# Fitting a nanobody to a charged, partly nonpolar surface

A surface that mixes charged side chains with nonpolar ones poses a chemical problem: a binder must cover the greasy parts without stranding polar groups away from water. Here that surface, built of helices and loops, belongs to a predicted transglutaminase-like cysteine proteinase from Roseobacteraceae. Nothing here is measured; every structure and effect is a prediction.

Target: MKTLANMAGAISRSGWVGRISTSLIAGMSMTISVEVSQAGAFIPNQGRIAAPKAAATLCATYRWACAKSNRARSPELGKISAVNRKINRSTREISDDAQYRREDHWALPSRRGGDCEDFALLKKRELIGMGYAPDRLLLTTVLDRAGRPHAVLVARTENGDFVVDNLRDTIKPWNKTGYTFLRMQDPSAPHRWVSLNVKG

Starting nanobody: QVQLVESGGGLVQAGGSLRLSCAASGSISRSNSMGWYRQAPGKQRELVAAITILGFTNYADSVKGRFTISRDNAKNTVYLQMNSLKPGDTAVYYCNLLQLLRRGQKEYWGQGTQVTVSS

In silico complex, binder last:
């Protein structure tokens, strides 16, 4: 009467149906979990693209900003956070001073209508000076939550991509920013860029 | 055109302390980082500690809590206070100055100072 497989309830118990072993189903579930986990942690890219116009002379001017390093020292969030806070405070003052110095052509170049590239580049320089790998500190162009052009530094840690932002002292995972990510230095060859085109 | 002169090395018993100094002279950019590296026989040179112009420090895990890096910007001098020394700290210690400049970077090394920790 209560033969396992033929009872609707028993069938839906489907340990047996689970045996459909459905190893396919389980495999699909595992695949989905893995993809979500990896995609959520790191910004997916859409392949090589031309550098932004603002970065046209970056590598010729600041070769260290485009270097690849075999040293493999990954950025640490506590150190990144400390650098971000310090530079955000002092660079706002430097930006006012640099505005006057731009009339004398002495300032760090910025091709965008603001100082966000300068913040990102200065933070990258400081972190390299602490011994961190240049190819894990990636200059990145975005649209902010209002759709305005913006630039940030992406710190590629072992636990994911984190945004180092002159607009915020808090270090956020890339997918908690609400930004649209456009182009980023290629982690495998930072003198080149990759297209992102993904909302964080 | 930067010269780095280390001093303060020597022989010390395990558990002891040493203070290394490195004076930099010449054309030093205000945008520099200074640090200490060490190399034991048969091993690769490794970072021990770094300090940036803004005062941010970084340490190798093996020395964290025992070593302290500091700098005197007026004298262009970096110091490494080494406490609770272990035989594994035995190495040649090299001063480093890194300048991340327009159109490149420049990196300078001292001649090194021997630190020997006896058991």
């Amino acid at each position: 009467m209560k033969t396992l497989a033929n009872m609707a309830g028993a069938i839906s118990r489907s340990g047996w149906v689970g045996r459909i072993s459905t190893s396919l189903i389980a495999g699909m579930s595992m695949t989905i979990s893995v993809e979500v986990s990896q995609a959520g942690a790191f910004i997916p890219n859409q392949g090589r693209i031309a550098a932004p116009k603002a970065a046209a002379t970056l590598c010729a001017t600041y070769r260290w900003a485009c270097a690849k390093s075999n040293r493999a020292r990954s950025p640490e969030l506590g150190k990144i956070s400390a650098v971000n806070r310090k530079i955000n405070r002092s660079t706002r003052e430097i930006s006012d001073d640099a505005q006057y110095r731009r009339e004398d052509h002495w300032a760090l170049p910025s091709r965008r209508g603001g100082d966000c590239e300068d913040f990102a580049l200065l933070k990258k320089r400081e972190l390299i000076g602490m011994g961190y790998a240049p190819d894990r500190l990636l200059l990145t162009t975005v649209l902010d939550r209002a759709g305005r052009p913006h630039a940030v530094l992406v710190a590629r840690t072992e636990n994911g991509d984190f945004v180092v932002d002159n607009l915020r002292d808090t270090i956020k995972p890339w997918n908690k920013t609400g930004y649209t990510f456009l182009r980023m230095q290629d982690p495998s060859a930072p003198h080149r860029w990759v297209s992102l085109n993904v909302k964080g | 055109q930067v010269q780095l002169v280390e001093s303060g090395g020597g022989l010390v018993q395990a558990g002891g302390s040493l203070r290394l100094s490195c004076a930099a002279s010449g054309s030093i950019s205000r945008s520099n980082s200074m640090g200490w590296y060490r190399q034991a026989p048969g091993k690769q040179r490794e970072l021990v500690a770094a300090i940036t112009i803004l005062g941010f420090t970084n340490y190798a895990d093996s020395v964290k809590g025992r070593f302290t890096i500091s700098r005197d910007n007026a004298k262009n001098t970096v110091y490494l206070q080494m406490n609770s020394l272990k035989p594994g700290d035995t190495a040649v210690y090299y001063c480093n100055l890194l300048q991340l400049l327009r159109r490149g970077q420049k990196e300078y090394w001292g001649q090194g100072t021997q630190v020997t920790v006896s058991s």

Numbering runs sequentially along each chain, without an antibody scheme. Mutated residues belong to the binder, and the partners they touch belong to the target. Each design is made from, and compared with, the best so far, called the parent sequence.

## 1. A50K+F56I

In CDR2, Ala50 rests on the target's Met130, while Phe56 covers Ala82, Val83, Lys86, Glu126 and Met130. Is the interaction likely to be reinforced by A50K+F56I?

No, it is likely undermined, and the parent sequence stays. Lys50 still meets Met130, but Ile56 misses Ala82, and backbone hydrogen bonds to the target's Thr61, Trp64 and Arg73 disappear. A smaller side chain at 56, or a charge beside methionine, may unsettle the fit.

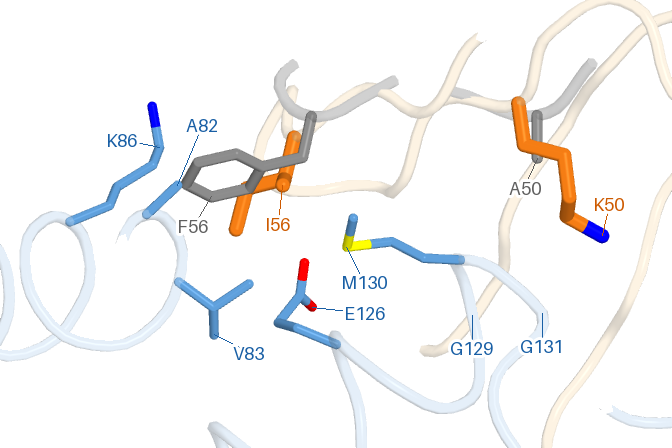
A50K+F56I near target Val83 and Met130, with old side chains gray, new ones orange and target residues blue. Only one of the repeated predictions is pictured each time, with dashes for its possible hydrogen bonds; the text counts only contacts that most of the models share.

## 2. Q99E+L101W

In CDR3, Gln99 has no steady partner, and Leu101 hydrogen-bonds through its backbone to Trp64. Would you expect Q99E+L101W to destabilise the complex?

No, the complex is likely stabilised, and this becomes the parent sequence. Trp101 keeps the backbone bond, Glu99 finds no lasting partner, and the binder's Gln105 now lies against Trp64. Neither new side chain explains the gain directly; the loop may sit more favorably.

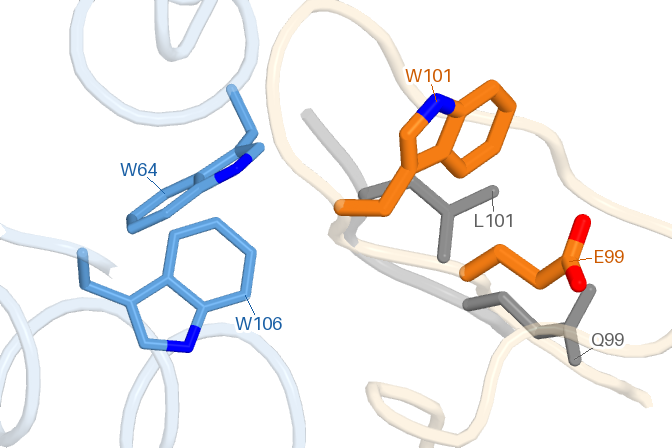
Q99E+L101W with target Trp64 and Trp106.

## 3. T52S+I53V

In CDR2, Thr52 hydrogen-bonds to Glu126 and lies against it, Gly129 and Met130. Ile53 only grazes Arg125 and Glu126. Does T52S+I53V give a stronger binder, a weaker one, or no change?

A stronger binder is predicted, and both mutations carry forward. Ser52 keeps the hydrogen bond but leaves Met130, Val53 settles on Arg125, and the binder's Leu54 backbone bonds to Glu126. Smaller side chains may let CDR2 nestle against this helix, outweighing hydrogen bonds lost from binder Ser31, Ser33 and Trp101.

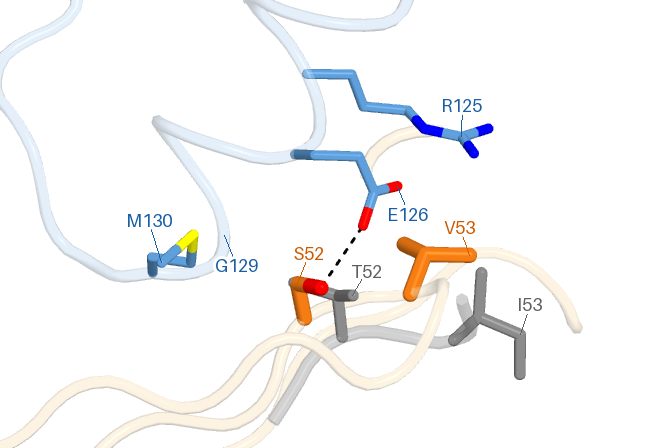
T52S+I53V beside target Arg125, Glu126, Gly129 and Met130.

## 4. S52T+Q105L

Ser52 hydrogen-bonds to Glu126 and touches Gly129. In CDR3, Gln105 rests on Trp64 and bonds to its backbone. Does S52T+Q105L hurt or help binding?

It hurts predicted binding, so the parent sequence stays. Thr52 keeps its bond and regains Met130, while Leu105 retains only the packing. Binder Ser33 regains a bond to target Gly129, but binder Arg103 loses its backbone bond to target Thr61. Either mutation could be shifting the loops.

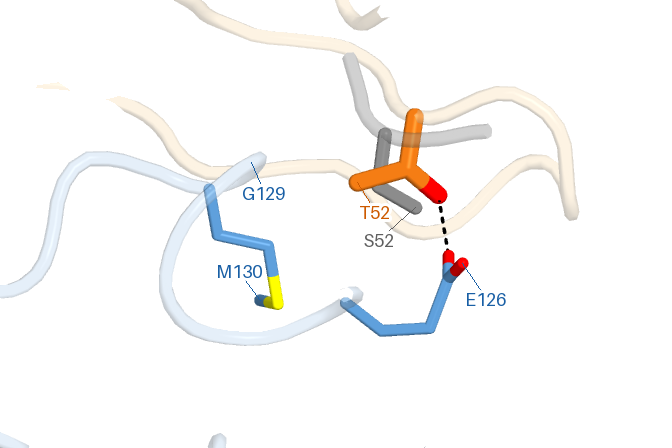
S52T with target Glu126, Gly129 and Met130.

## 5. S52A+L100S

Ser52 offers its hydroxyl to Glu126, and Leu100 in CDR3 lies across Trp64 and Arg125. Is S52A+L100S likely to reinforce the interaction?

No, it is likely undermined, and the design is set aside. Ala52 touches Met130 but cannot replace the hydroxyl's bond. Ser100 keeps both neighbors and adds a backbone bond to Arg125, yet offers less nonpolar surface. These losses may outweigh a new salt bridge between binder Asp61 and target Arg73.

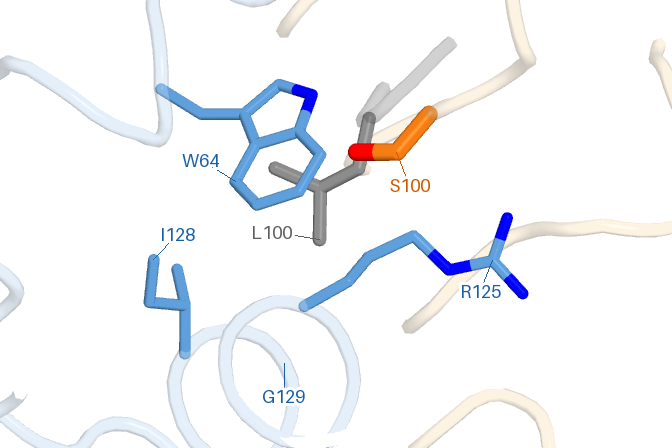
L100S among target Trp64, Arg125, Ile128 and Gly129.

## 6. S52A+L100P

Again the starting points are Ser52, bonded to Glu126, and Leu100, against Trp64 and Arg125. Would you expect S52A+L100P to destabilise the complex?

Yes, it is likely destabilised, and the parent sequence stands. Pro100 keeps leucine's neighbors, but the hydroxyl bond at 52 and binder Arg103's bond to target Thr61 vanish, as in design 5. The shared alanine is a suspect, although both designs also remove the leucine.

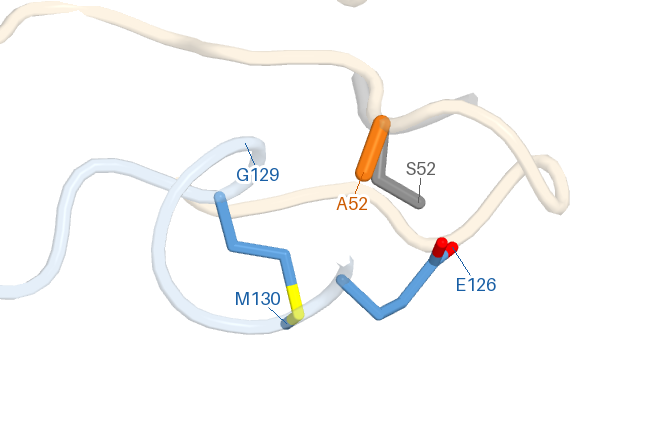
S52A facing target Glu126, Gly129 and Met130.

## 7. R102N+G104V

In CDR3, Arg102 leans on Thr61, and Gly104 just brushes Trp64. Is R102N+G104V stronger, weaker or unchanged as a binder?

Predicted binding is about unchanged, so neither mutation is kept. Asn102 makes a backbone-to-backbone bond with Arg63, and Val104 has no steady partner. This stretch may tolerate substitution because it binds largely through its backbone.

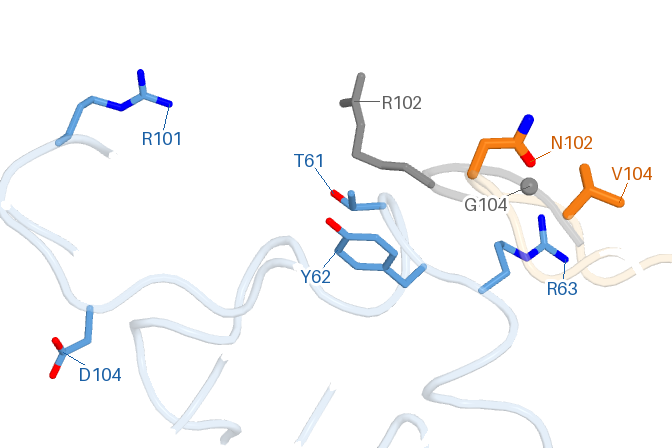
R102N+G104V near target Thr61, Tyr62, Arg63 and Asp104.

## 8. S52R+R102H

Ser52 sits against Glu126 and Gly129, while Arg102 touches Thr61. Does S52R+R102H hurt or help?

It hurts predicted binding badly and is discarded. The model cannot place the binder reliably, so new contacts are unknown. Arginine might seem a natural partner for glutamate, but probably lacks room here; histidine's share is unresolved.

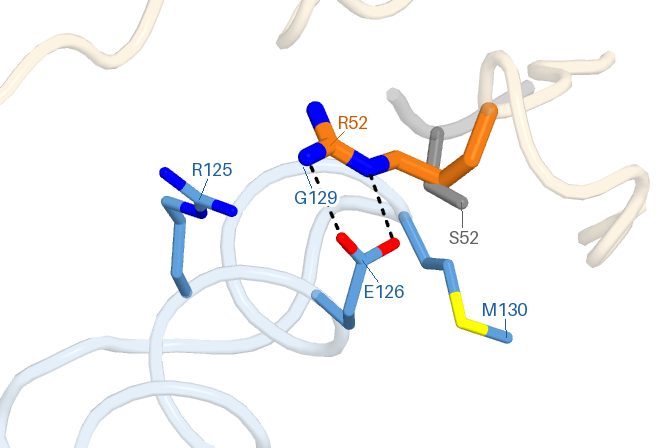
S52R with target Arg125, Glu126, Gly129 and Met130.

## 9. S52V+F56K

Ser52 bonds to Glu126, and Phe56 spans Val83, Lys86, Glu126 and Met130. Is the interaction likely to be reinforced by S52V+F56K?

No, it is likely undermined severely, and the parent sequence remains. No dependable binding arrangement emerges. Valine removes the hydroxyl, while lysine replaces an aromatic ring with a positive charge near target Lys86. Either could contribute.

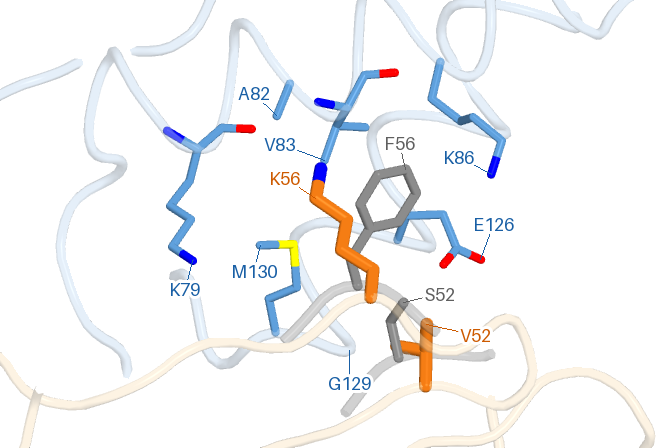
S52V+F56K laid onto the earlier design's pose, near target Val83, Lys86, Glu126 and Met130.

## 10. L54R+Q105L

Leu54 in CDR2 and Gln105 in CDR3 pack against and hydrogen-bond to Glu126 and Trp64, respectively. Would you expect L54R+Q105L to destabilise the complex?

Yes, it is likely much less stable, and neither mutation survives. The binder's placement becomes uncertain. Q105L also appears in the milder setback of design 4, so suspicion falls on Arg54, whose bulk and charge may suit the neighborhood of target Lys86 and Arg125 poorly.

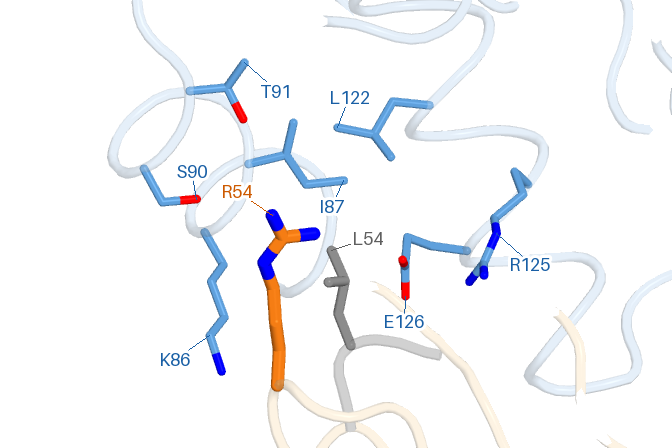
L54R near target Lys86, Ile87, Arg125 and Glu126.

## 11. F56D+E107W

Phe56 covers Val83, Lys86, Glu126 and Met130, and Glu107 in CDR3 forms a salt bridge with Arg71. Does F56D+E107W make a stronger binder, a weaker one, or neither?

A far weaker binder is predicted, so the parent sequence holds. Asp56 pairs with Lys86 but loses Val83 and sits close to the like-charged Glu126. Trp107 has no steady partner. The new salt bridge apparently cannot repay the repulsion, reduced packing and lost Arg71 pairing.

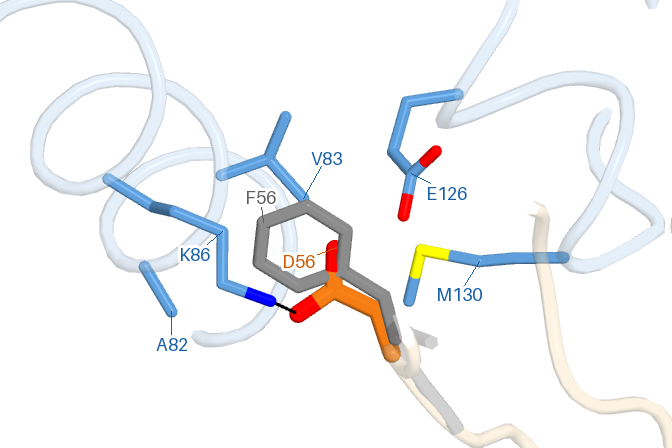
F56D among target Val83, Lys86, Glu126 and Met130.

## 12. S31P+S33Y

In CDR1, Ser31 skims Arg125, and Ser33 rests on Gly129. Does S31P+S33Y hurt or help?

It is predicted to hurt greatly and is dropped. The model finds no trustworthy pose. Glycine lets a partner approach the helix closely, so tyrosine may be too large at 33; proline could also distort the loop.

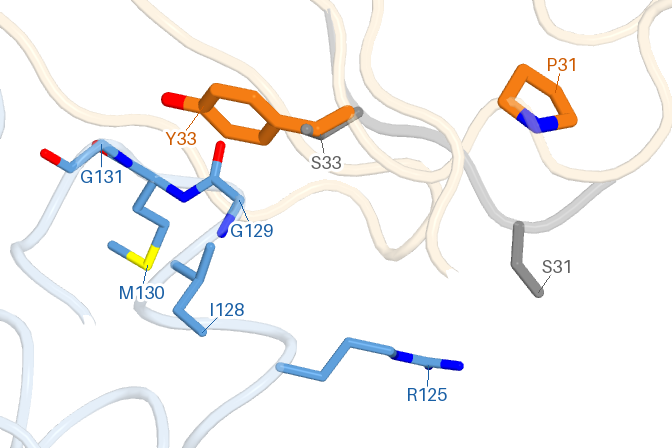
S31P+S33Y laid onto the earlier design's pose, near target Arg125, Ile128 and Gly129.

## 13. L54S+E107D

Leu54 touches Glu126 and bonds to it through its backbone, while Glu107 pairs with Arg71. Is L54S+E107D likely to reinforce the interaction?

No, it is likely left much as it is, and the parent sequence is retained. Ser54 keeps the backbone bond and adds a side-chain bond to Glu126; Asp107 preserves the salt bridge. Both seem to fill the old roles, though additional hydrogen bonds elsewhere bring no clear gain.

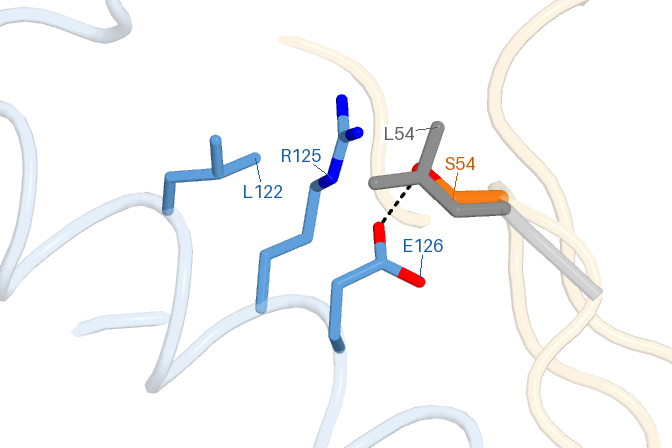
L54S beside target Leu122, Arg125 and Glu126.

## 14. N32Y+Q105E

Asn32 in CDR1 has no steady partner. Gln105 lies on Trp64 and bonds to its backbone. Would you expect N32Y+Q105E to destabilise the complex?

No, it is likely stabilised, giving a new parent sequence. Glu105 gives up the hydrogen bond but touches both Arg63 and Trp64, and binder Trp101 recovers its backbone bond to Trp64. A negative charge near Arg63 may help, although no salt bridge appears. Tyr32 makes no lasting contact but could act indirectly.

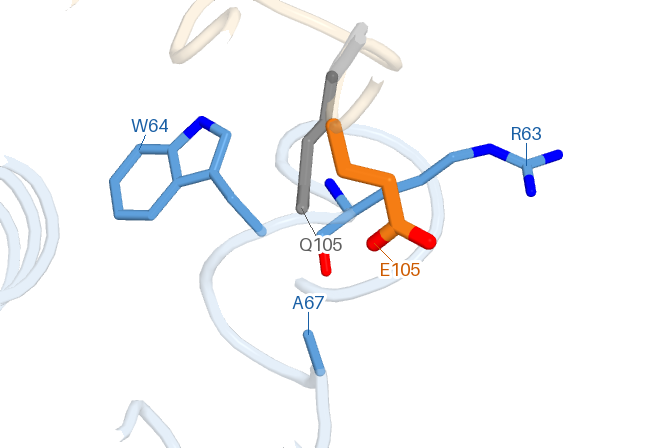
Q105E with target Arg63, Trp64 and Ala67.

## 15. S31T+S52T

Ser31 grazes Arg125, while Ser52 bonds to Glu126 and touches Gly129. Is S31T+S52T a stronger binder, a weaker one, or no different?

It is a weaker binder in the prediction and is not kept. Thr31 still only grazes Arg125; Thr52 keeps its bond and adds Met130. These contacts do not explain the decline, but together with designs 3 and 4 the result suggests that threonine's extra methyl fits poorly at 52.

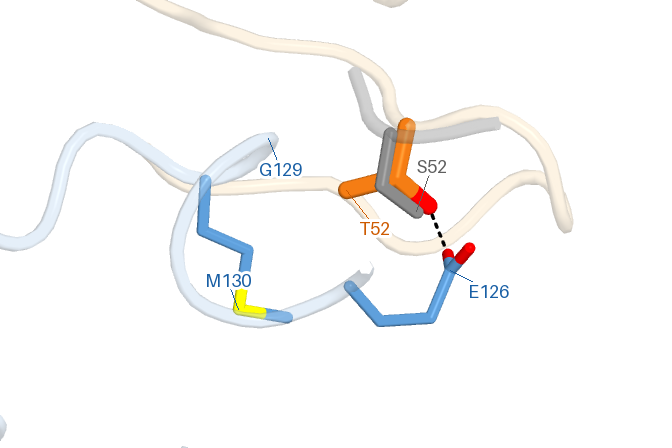
S52T against target Glu126, Gly129 and Met130.

## The resulting nanobody

Design 14 is the best overall, carrying N32Y+T52S+I53V+Q99E+L101W+Q105E. Its modelled interface is confident, and its predicted binding is far better than the starting nanobody's.

Final sequence: QVQLVESGGGLVQAGGSLRLSCAASGSISRSYSMGWYRQAPGKQRELVAAISVLGFTNYADSVKGRFTISRDNAKNTVYLQMNSLKPGDTAVYYCNLLELWRRGEKEYWGQGTQVTVSS

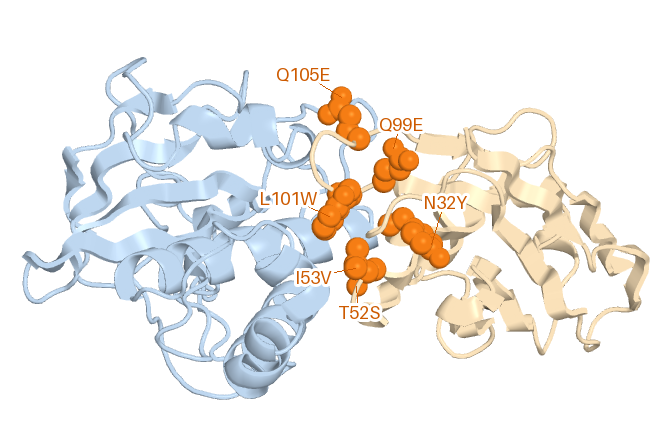
The final complex, with the target pale blue, the binder pale orange and side chains that differ from the start as orange spheres.

## What this target wants

The predictions favor a close fit along the target helix bearing Arg125, Glu126, Gly129 and Met130. On the binder, that means serine at 52 to bond with Glu126, small residues at 33 and 50, valine at 53, and a backbone at 54 placed to reach Glu126. Phenylalanine at 56 spans this helix and the one bearing target Val83, Lys86 and Ile87.

Around target Trp64, they favor binder Leu100 for packing, Glu105 beside target Arg63, and backbone bonds from binder Trp101 and Arg103. An acidic residue at binder position 107 suits target Arg71.

They disfavor bulk at binder positions 33 and 52, losing the hydroxyl at 52, arginine at 54, and charge at 50 or 56. Because every design changes two residues together, these preferences remain inferences about each one.